A nanobody against an addiction module antidote protein

A glutamate sits on a helix of our target, and several residues of our starting nanobody converge on it. The target is the addiction module antidote protein from Robbsia andropogonis. Structures and outcomes here are all computed: a prediction, not an assay, decides each verdict.

Here is the target: MKLEGLTKFDAADYLDSEEAVAAYLTEAVQEDDADSFILALGTVARSRGMGQLARDAGLGRENLYNALAPGKQPRYETIRKLVSALGLRLSVEVAPKVEAHG

And here is the starting nanobody: QVQLQESGGGLVQPGGSLRLSCAASGFTFSDYSMRWYRQAPGEEREFVAFINKGGDITNYADSVKGRFTISRDNGKNTLYLQMNSLKPEDTAVYFCVAHRFLESASWGQGTQVTVSS

Modelled complex:
């Protein structure tokens, strides 16, 4: 199953608000690989419309397509702009501590 | 295959409380993030609440924040929604939704919540 297997229709029904998008991206960031968040961001971008999101983020449409292409590693600045354009912000929290097992 | 069964819906007066449950089977519950959605008559489904697979991260729609609490018990394969200070606007069918990244979301059949005098 390709990572683009989620259809635009499924994404639209599921990603219906800023809070739903936040939940989806939060879920993706918790996967144990570097690509999941970028792929999730790409799914959100296609659901919202690449052209509109690029304008809201202050990015060229071609730059957005390239940054979110499979296998790409966009700069944090690009990610920050996209997240902000979606009406969201990034934050960090102290991770739950792993209790010692004696 | 994913199986989700909601329960706990009913008729309640404004200001009242209900606790919804969602029993899950047919999959490894602790690998899935869980959500509640709702659908009022004549409206589209809307997001209500999210909880990650570990249970330590949640978020909520603004309309329910502070009144609803999502929780899960991975030992009992059960998702919960505690609904307090209910309003007529909360009247809807509430759906349990399971999702694992890169899969399609799986939806329960829903349970009716009616808030009316």
């Amino acid at each position: 199953m390709k990572l683009e297997g989620l259809t635009k229709f499924d994404a639209a029904d599921y990603l219906d608000s800023e809070e739903a998008v936040a939940a989806y991206l939060t879920e993706a960031v918790q996967e144990d690989d570097a690509d999941s968040f970028i792929l999730a961001l790409g799914t959100v971008a296609r659901s919202r419309g690449m052209g509109q999101l690029a304008r809201d983020a202050g990015l060229g449409r071609e730059n957005l397509y390239n940054a979110l292409a499979p296998g790409k590693q966009p700069r944090y600045e690009t990610i920050r702009k996209l997240v902000s354009a979606l009406g969201l912000r990034l934050s960090v929290e102290v991770a739950p501590k792993v209790e010692a097992h004696g | 295959q994913v199986q989700l069964q909601e329960s706990g819906g009913g008729l309640v007066q404004p200001g009242g409380s209900l606790r919804l449950s969602c029993a899950a089977s047919g999959f490894t519950f602790s690998d899935y993030s869980m959500r509640w959605y709702r659908q009022a008559p004549g409206e589209e489904r809307e997001f209500v609440a999210f909880i990650n697979k570990g249970g330590d991260i949640t978020n909520y729609a603004d309309s329910v924040k502070g009144r609803f609490t999502i929780s899960r018990d991975n030992g009992k394969n059960t998702l919960y929604l505690q609904m307090n200070s209910l309003k007529p606007e909360d009247t809807a069918v509430y759906f349990c939704v399971a999702h694992r990244f890169l899969e399609s979301a799986s939806w329960g059949q829903g349970t009716q919540v009616t808030v009316s005098s």

We number each chain sequentially, without an antibody numbering scheme. That glutamate is the target's E27. It takes hydrogen bonds from the binder's S33, H99 and F101 backbone, and forms a salt bridge with the binder's R35. Nearby, the target's Y14 meets the binder's R35, Y37, H99 and A105. A script picks the mutations, always in the binder, and applies them to the current lead, our best design so far.

We begin with S33G and R35I in CDR1, and L102F in CDR3. With these, the modelled complex seems more loosely bound. Glycine has no hydroxyl and isoleucine no charge, so the target's E27 loses two polar partners, a plausible cause. The binder's L102 has no stable contact to lose. The variant cannot be placed reliably on the target, so its contacts are unknown, and we keep the starting design.

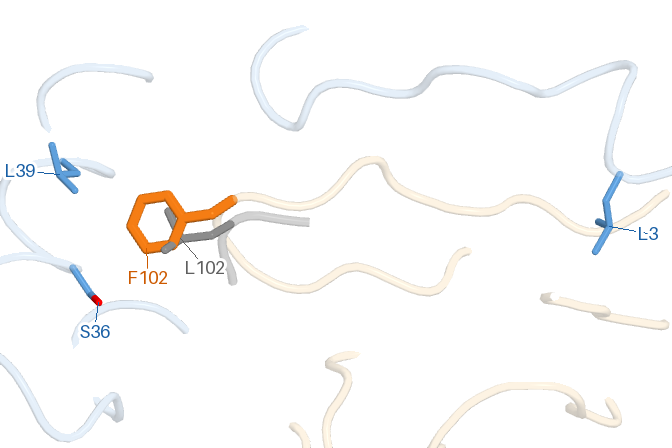
L102F is shown with the target's L3, S36 and L39, the old side chain in gray, the new one in orange and target residues in blue. These views use one predicted model apiece and draw its polar contacts as dashes; the text counts only contacts that most of the models share.

Next come F50R in CDR2, and R100Y and L102F in CDR3. Given these, predicted binding drops sharply. In the current lead, F50 lies against the target's A23, T26 and E27, while R100 only grazes that glutamate. Arginine might look attractive near an acid, but here it replaces a flat, nonpolar ring that covers the helix. That may be the cost, though we have no dependable structure to check.

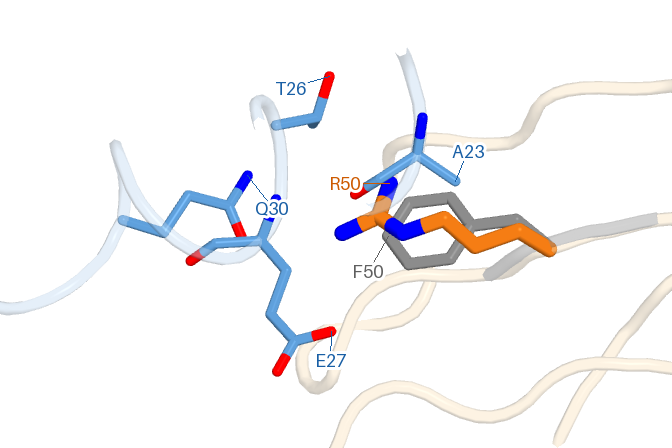
F50R is overlaid on the earlier design's pose, beside the target's A23, T26, E27 and Q30.

Now take F50I, R100L and F101I. Relative to the current lead, they make a far poorer predicted binder. The binder's F101 spreads across the target's Y24, A28, E31, S36 and A40, so two well-packed rings become smaller, branched side chains. No clear binding arrangement emerges, suggesting that hydrophobic character alone does not preserve the fit.

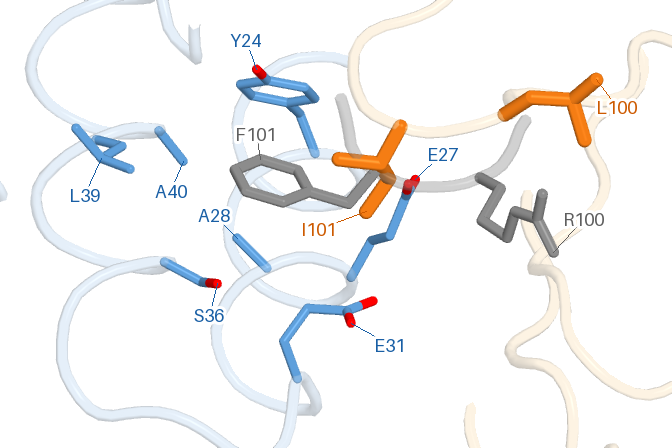
F101I and R100L are overlaid on the earlier pose, with target residues including Y24, E27, A28 and S36.

The next design changes only CDR3, with F101T, L102N and A105F. Computed against the current lead, the outcome is strongly positive for binding. Where A105 touches only the target's Y14, F105 packs against its A11, Y14 and Y24 and makes a backbone-to-backbone hydrogen bond with its F9. The smaller T101 keeps just the target's E31 and S36, and N102 brushes its L39.

The whole nanobody shifts, too. Its R45 now meets the target's Y14, its S104 meets the target's K8, and its W107 pairs backbones with the target's T7. In exchange, its F50 leaves the target's T26 and its H99 leaves the target's Y14. A ring filling an aromatic patch is a tempting explanation, but the three mutations share the credit. We carry them all forward.

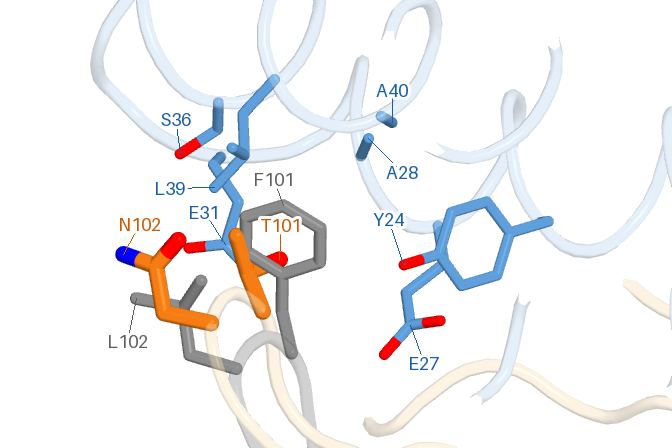
F101T and L102N appear with target residues including Y24, E31, S36 and L39.

We turn to S33I, I57M and S104P, one in each CDR. Applied to the current lead, they strongly disfavor predicted binding, and the variant finds no convincing placement. Isoleucine cannot replace the serine's hydrogen bond to the target's E27. Proline constrains the backbone where S104 rests on the target's K8, right beside the new backbone pairing. Either could matter, whereas I57 only skims the target's T26 and Q30.

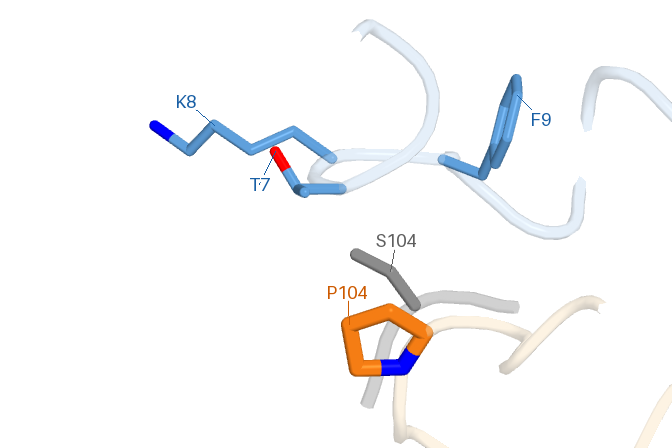
S104P is shown beside the target's T7, K8 and F9.

Consider N52R and N59A in CDR2, with F105M. This variant's predicted affinity decreases greatly. It gives up the amide of N52, which hydrogen-bonds to the target's Q30, and the faint helix contacts of N59. Methionine is nonpolar but flexible, and may stand in poorly for a ring against the target's Y14 and Y24. The new structure is too uncertain to tell us.

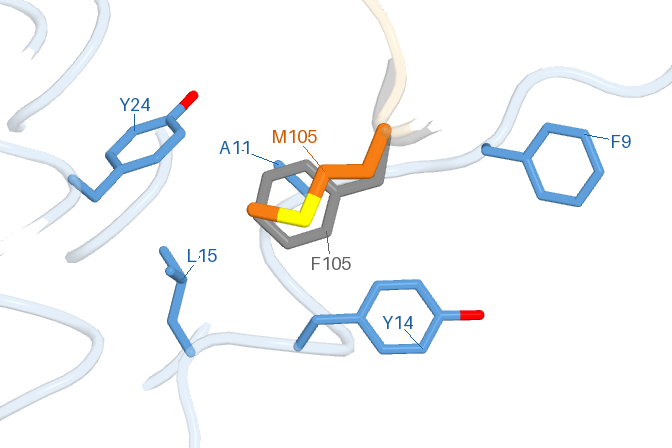
F105M is shown with the target's F9, A11, Y14, L15 and Y24.

With Y32L in CDR1, plus S104I and F105Y, the modelled complex seems much more loosely bound. In the current lead, Y32 rests on the target's L3 and S104 on its K8. Tyrosine keeps the ring at position 105 but adds a hydroxyl, which is costly to bury without a partner. With three changes and no trustworthy pose, that remains a guess.

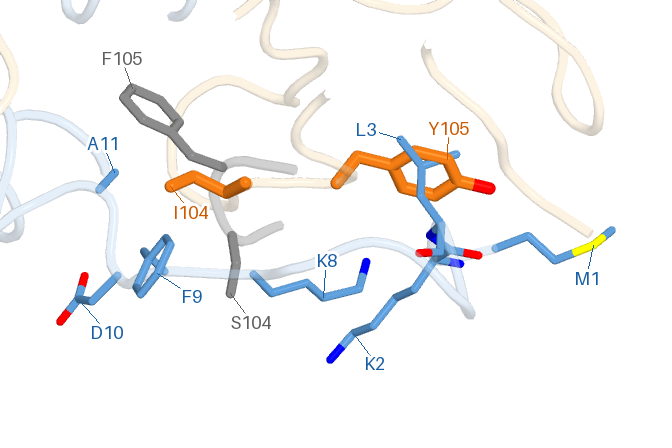
F105Y and S104I are overlaid on the earlier pose, with target residues including K8, F9, D10 and A11.

Given S33N, R100K and N102Y, predicted binding drops steeply. The binder's R100 and N102 make only glancing contact with the target's E27 and L39, respectively, while its S33 hydrogen-bonds to that glutamate. Asparagine can donate a hydrogen bond too, but may be too long here, and tyrosine adds considerable bulk to the loop. Again, we cannot read the new contacts.

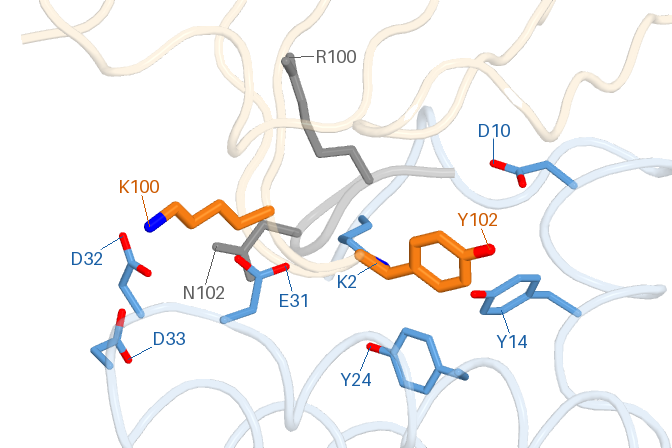
N102Y and R100K appear with target residues including Y24, E31, D32 and D33.

What about R100K alone? Relative to the current lead, it makes a better predicted binder. Lysine grazes the target's E27 just as arginine does, so the local contacts do not explain the gain. Elsewhere, the binder's K53 gains a salt bridge to the target's E31, perhaps through a small adjustment of the loops. We keep R100K, and infer that the previous design's trouble involves S33N or N102Y.

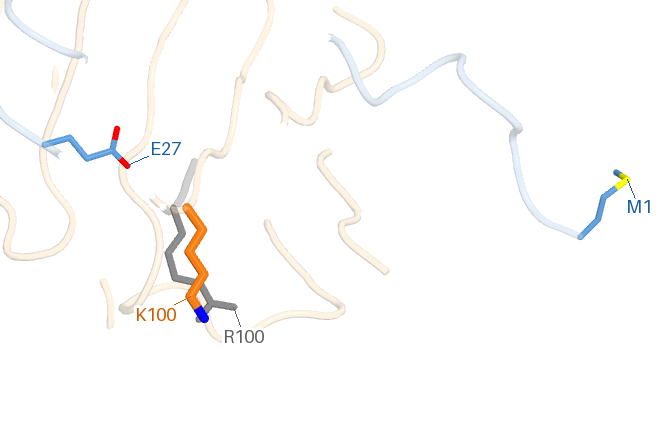
R100K is shown with the target's M1 and E27.

Now we try I57V, K100R and S106R. Computed against the current lead, the outcome is negative for binding. I57 now packs against the target's T26, and the shorter valine only just reaches its T26 and Q30. In CDR3, R106 trades one set of faint contacts near the target's N-terminus for another. K100R undoes the gain we just isolated, so it probably contributes.

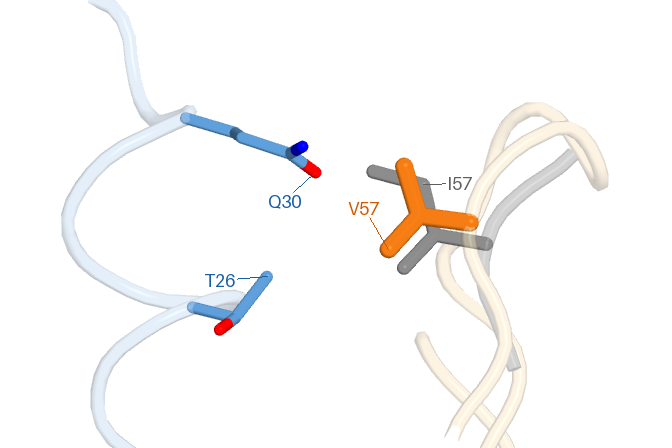
I57V is shown beside the target's T26 and Q30.

Next are I57T, N59H and S104D. Applied to the current lead, they favor predicted binding. T57 exchanges packing on the target's T26 for a hydrogen bond to its Q30. Where N59 hardly reaches the helix, H59 sits on the target's A22 and A23 and hydrogen-bonds to its T26. Both seem to suit a surface that mixes alanines with polar side chains. D104 packs against the target's F9, which S104 only brushes, although it brings a negative charge near the target's D10. All three go forward, though we cannot say that each helps.

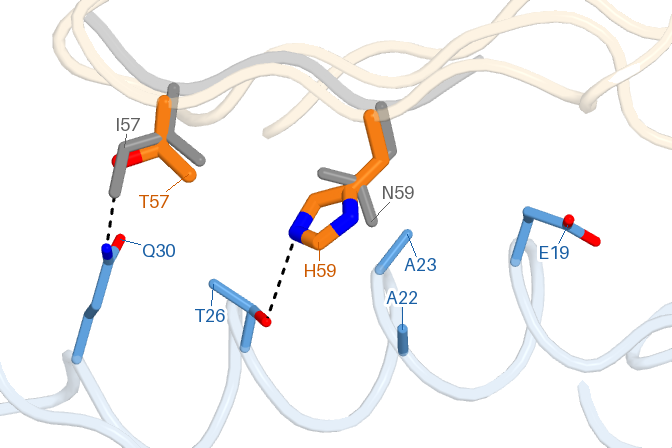
N59H and I57T appear with the target's E19, A22, A23, T26 and Q30.

Then we have F50Y and D56T in CDR2, with N102T. This variant's predicted affinity decreases. Y50 keeps the ring's contacts with the target's A23 and E27, and T56 loses only a faint touch on its P96. In the current lead, however, N102 hydrogen-bonds to the target's backbone at S36 and A40, and threonine makes neither bond. The neighboring T101 also loses a hydrogen bond to the target's E27 and contact with its A28. These losses appear to outweigh extra packing by the binder's H59 and D104.

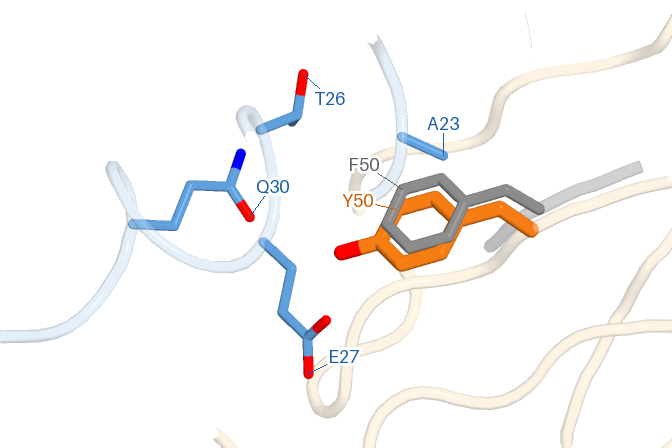
F50Y is shown with the target's A23, T26, E27 and Q30.

With S33F, F50W and F105I, the modelled complex seems far more loosely bound. The binder's S33 and F50 both touch the target's E27, so enlarging both may crowd it while removing a hydrogen bond. Isoleucine also takes the ring away from the target's Y14 and Y24. No reliable arrangement remains to help separate these effects.

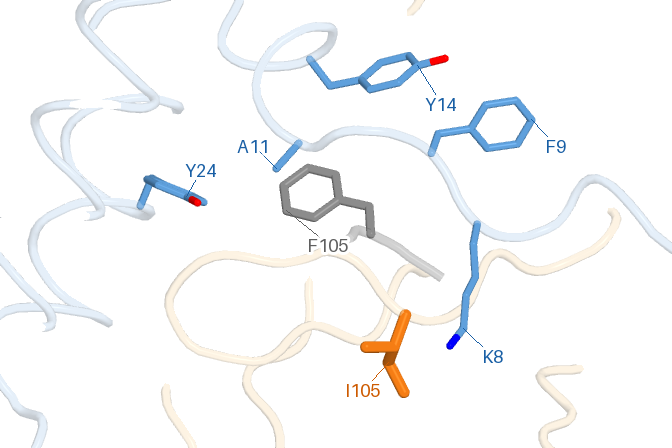
F105I is overlaid on the earlier pose, among the target's K8, F9, A11, Y14 and Y24.

Here is a single mutation in CDR1, R35K. Given this, predicted binding drops a long way. Lysine still forms the salt bridge to the target's E27, and the only contact lost is between the binder's H59 and the target's A22. That hardly explains so large an effect. Arginine's flat guanidinium group can engage a carboxylate in ways that lysine's amine cannot, so geometry may matter as well as charge.

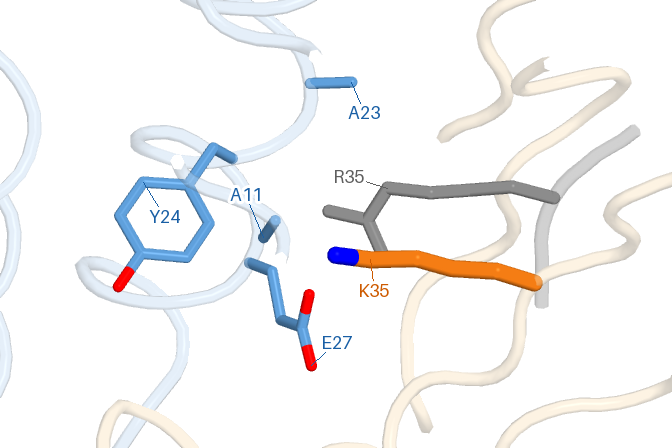
R35K is shown with the target's A11, A23, Y24 and E27.

Back in CDR3, we try T101G, N102R and S106L. Relative to the current lead, they make a poorer predicted binder. T101 by now hydrogen-bonds to the target's E27 and E31 and packs against its A28, whereas glycine scarcely reaches the surface. R102 still lies on the target's L39 but lacks the asparagine's bonds to the target's backbone. L106 adds packing on the target's L6 and K8, apparently too little to repay the lost hydrogen bonds.

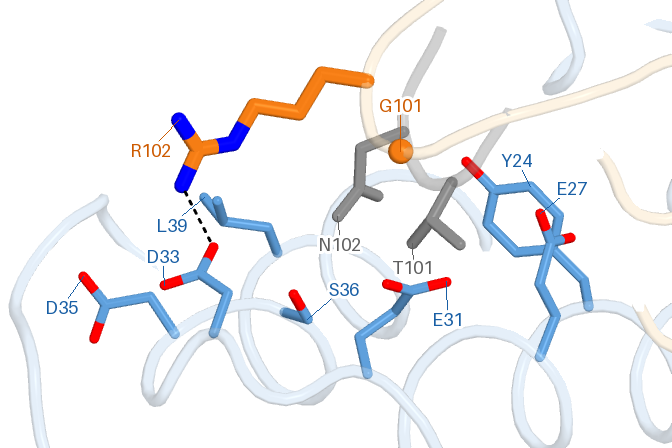
T101G and N102R appear with target residues including E27, E31, S36 and L39.

Take H99L, N102L and D104P. Computed against the current lead, the outcome is strongly negative for binding. The leucines cannot make the hydrogen bonds that H99 offers the target's E27 and N102 offers the target's backbone. Proline stiffens the loop where D104 meets the target's F9. Any of these could contribute, and the variant's position on the target is unresolved.

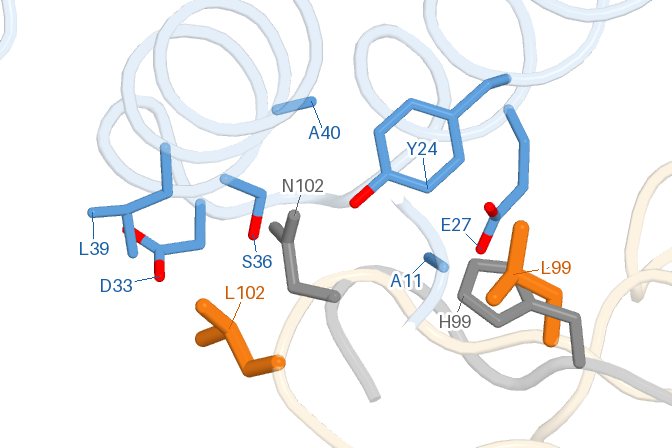
N102L and H99L appear with target residues including Y24, E27, S36 and A40.

Now combine F50W, N102L and F105G. This variant's predicted affinity decreases greatly, and it has no credible pose. Glycine leaves no side chain to cover the target's A11, Y14 and Y24, leucine removes the amide that bonds to its S36 and A40, and tryptophan needs more room over its A23 and E27. We cannot apportion the loss among them.

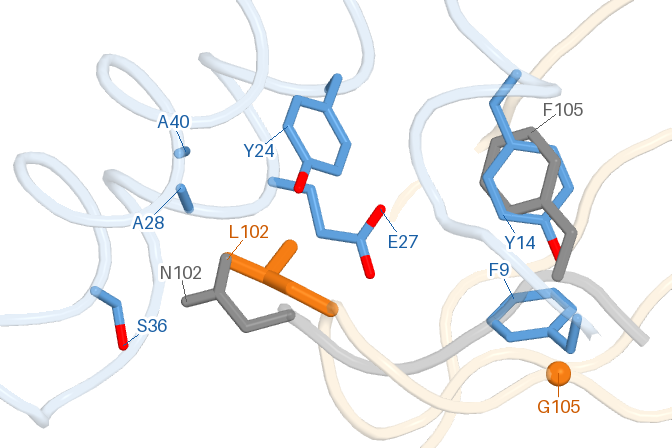
N102L and F105G are overlaid on the earlier pose, with target residues including Y14, Y24, S36 and A40.

Our best design overall therefore carries I57T, N59H, R100K, F101T, L102N, S104D and A105F. It is predicted to bind far better than the start, and its interface is modelled with confidence.

Here is its sequence: QVQLQESGGGLVQPGGSLRLSCAASGFTFSDYSMRWYRQAPGEEREFVAFINKGGDTTHYADSVKGRFTISRDNGKNTLYLQMNSLKPEDTAVYFCVAHKTNEDFSWGQGTQVTVSS

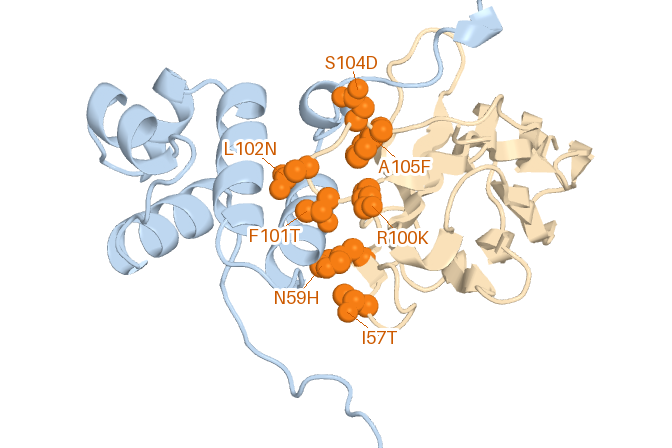
The whole final complex shows the target in pale blue and the binder in pale orange, with side chains that differ from the start as orange spheres.

So what does this target want? Around its E27, the predictions favor a close-fitting polar set on the binder: a small S33, hydrogen-bonding H99 and T101, and R35, where lysine is a poor substitute. At binder position 100 the preference runs the other way, toward lysine. Only those two preferences rest on single mutations, and the rest are inferred from grouped changes and contacts.

At the target's A11, Y14 and Y24, the predictions favor a plain aromatic ring, the binder's F105. Framework residues Y37, R45 and W107 also gather on the target's Y14, and the binder pairs backbones with the target's T7 and F9. Along the helix, the favored binder lays F47 and F50 over the target's alanines, and offers N52, T57 and H59 as hydrogen-bond partners for the target's Q30 and T26. Its K53 pairs with the target's E31, and its N102 reaches the target's backbone.

The predictions argue against designs that enlarge binder position 33, replace phenylalanine at 50 or 105, put proline at 104, or trade the hydrogen bonds of CDR3 for nonpolar bulk.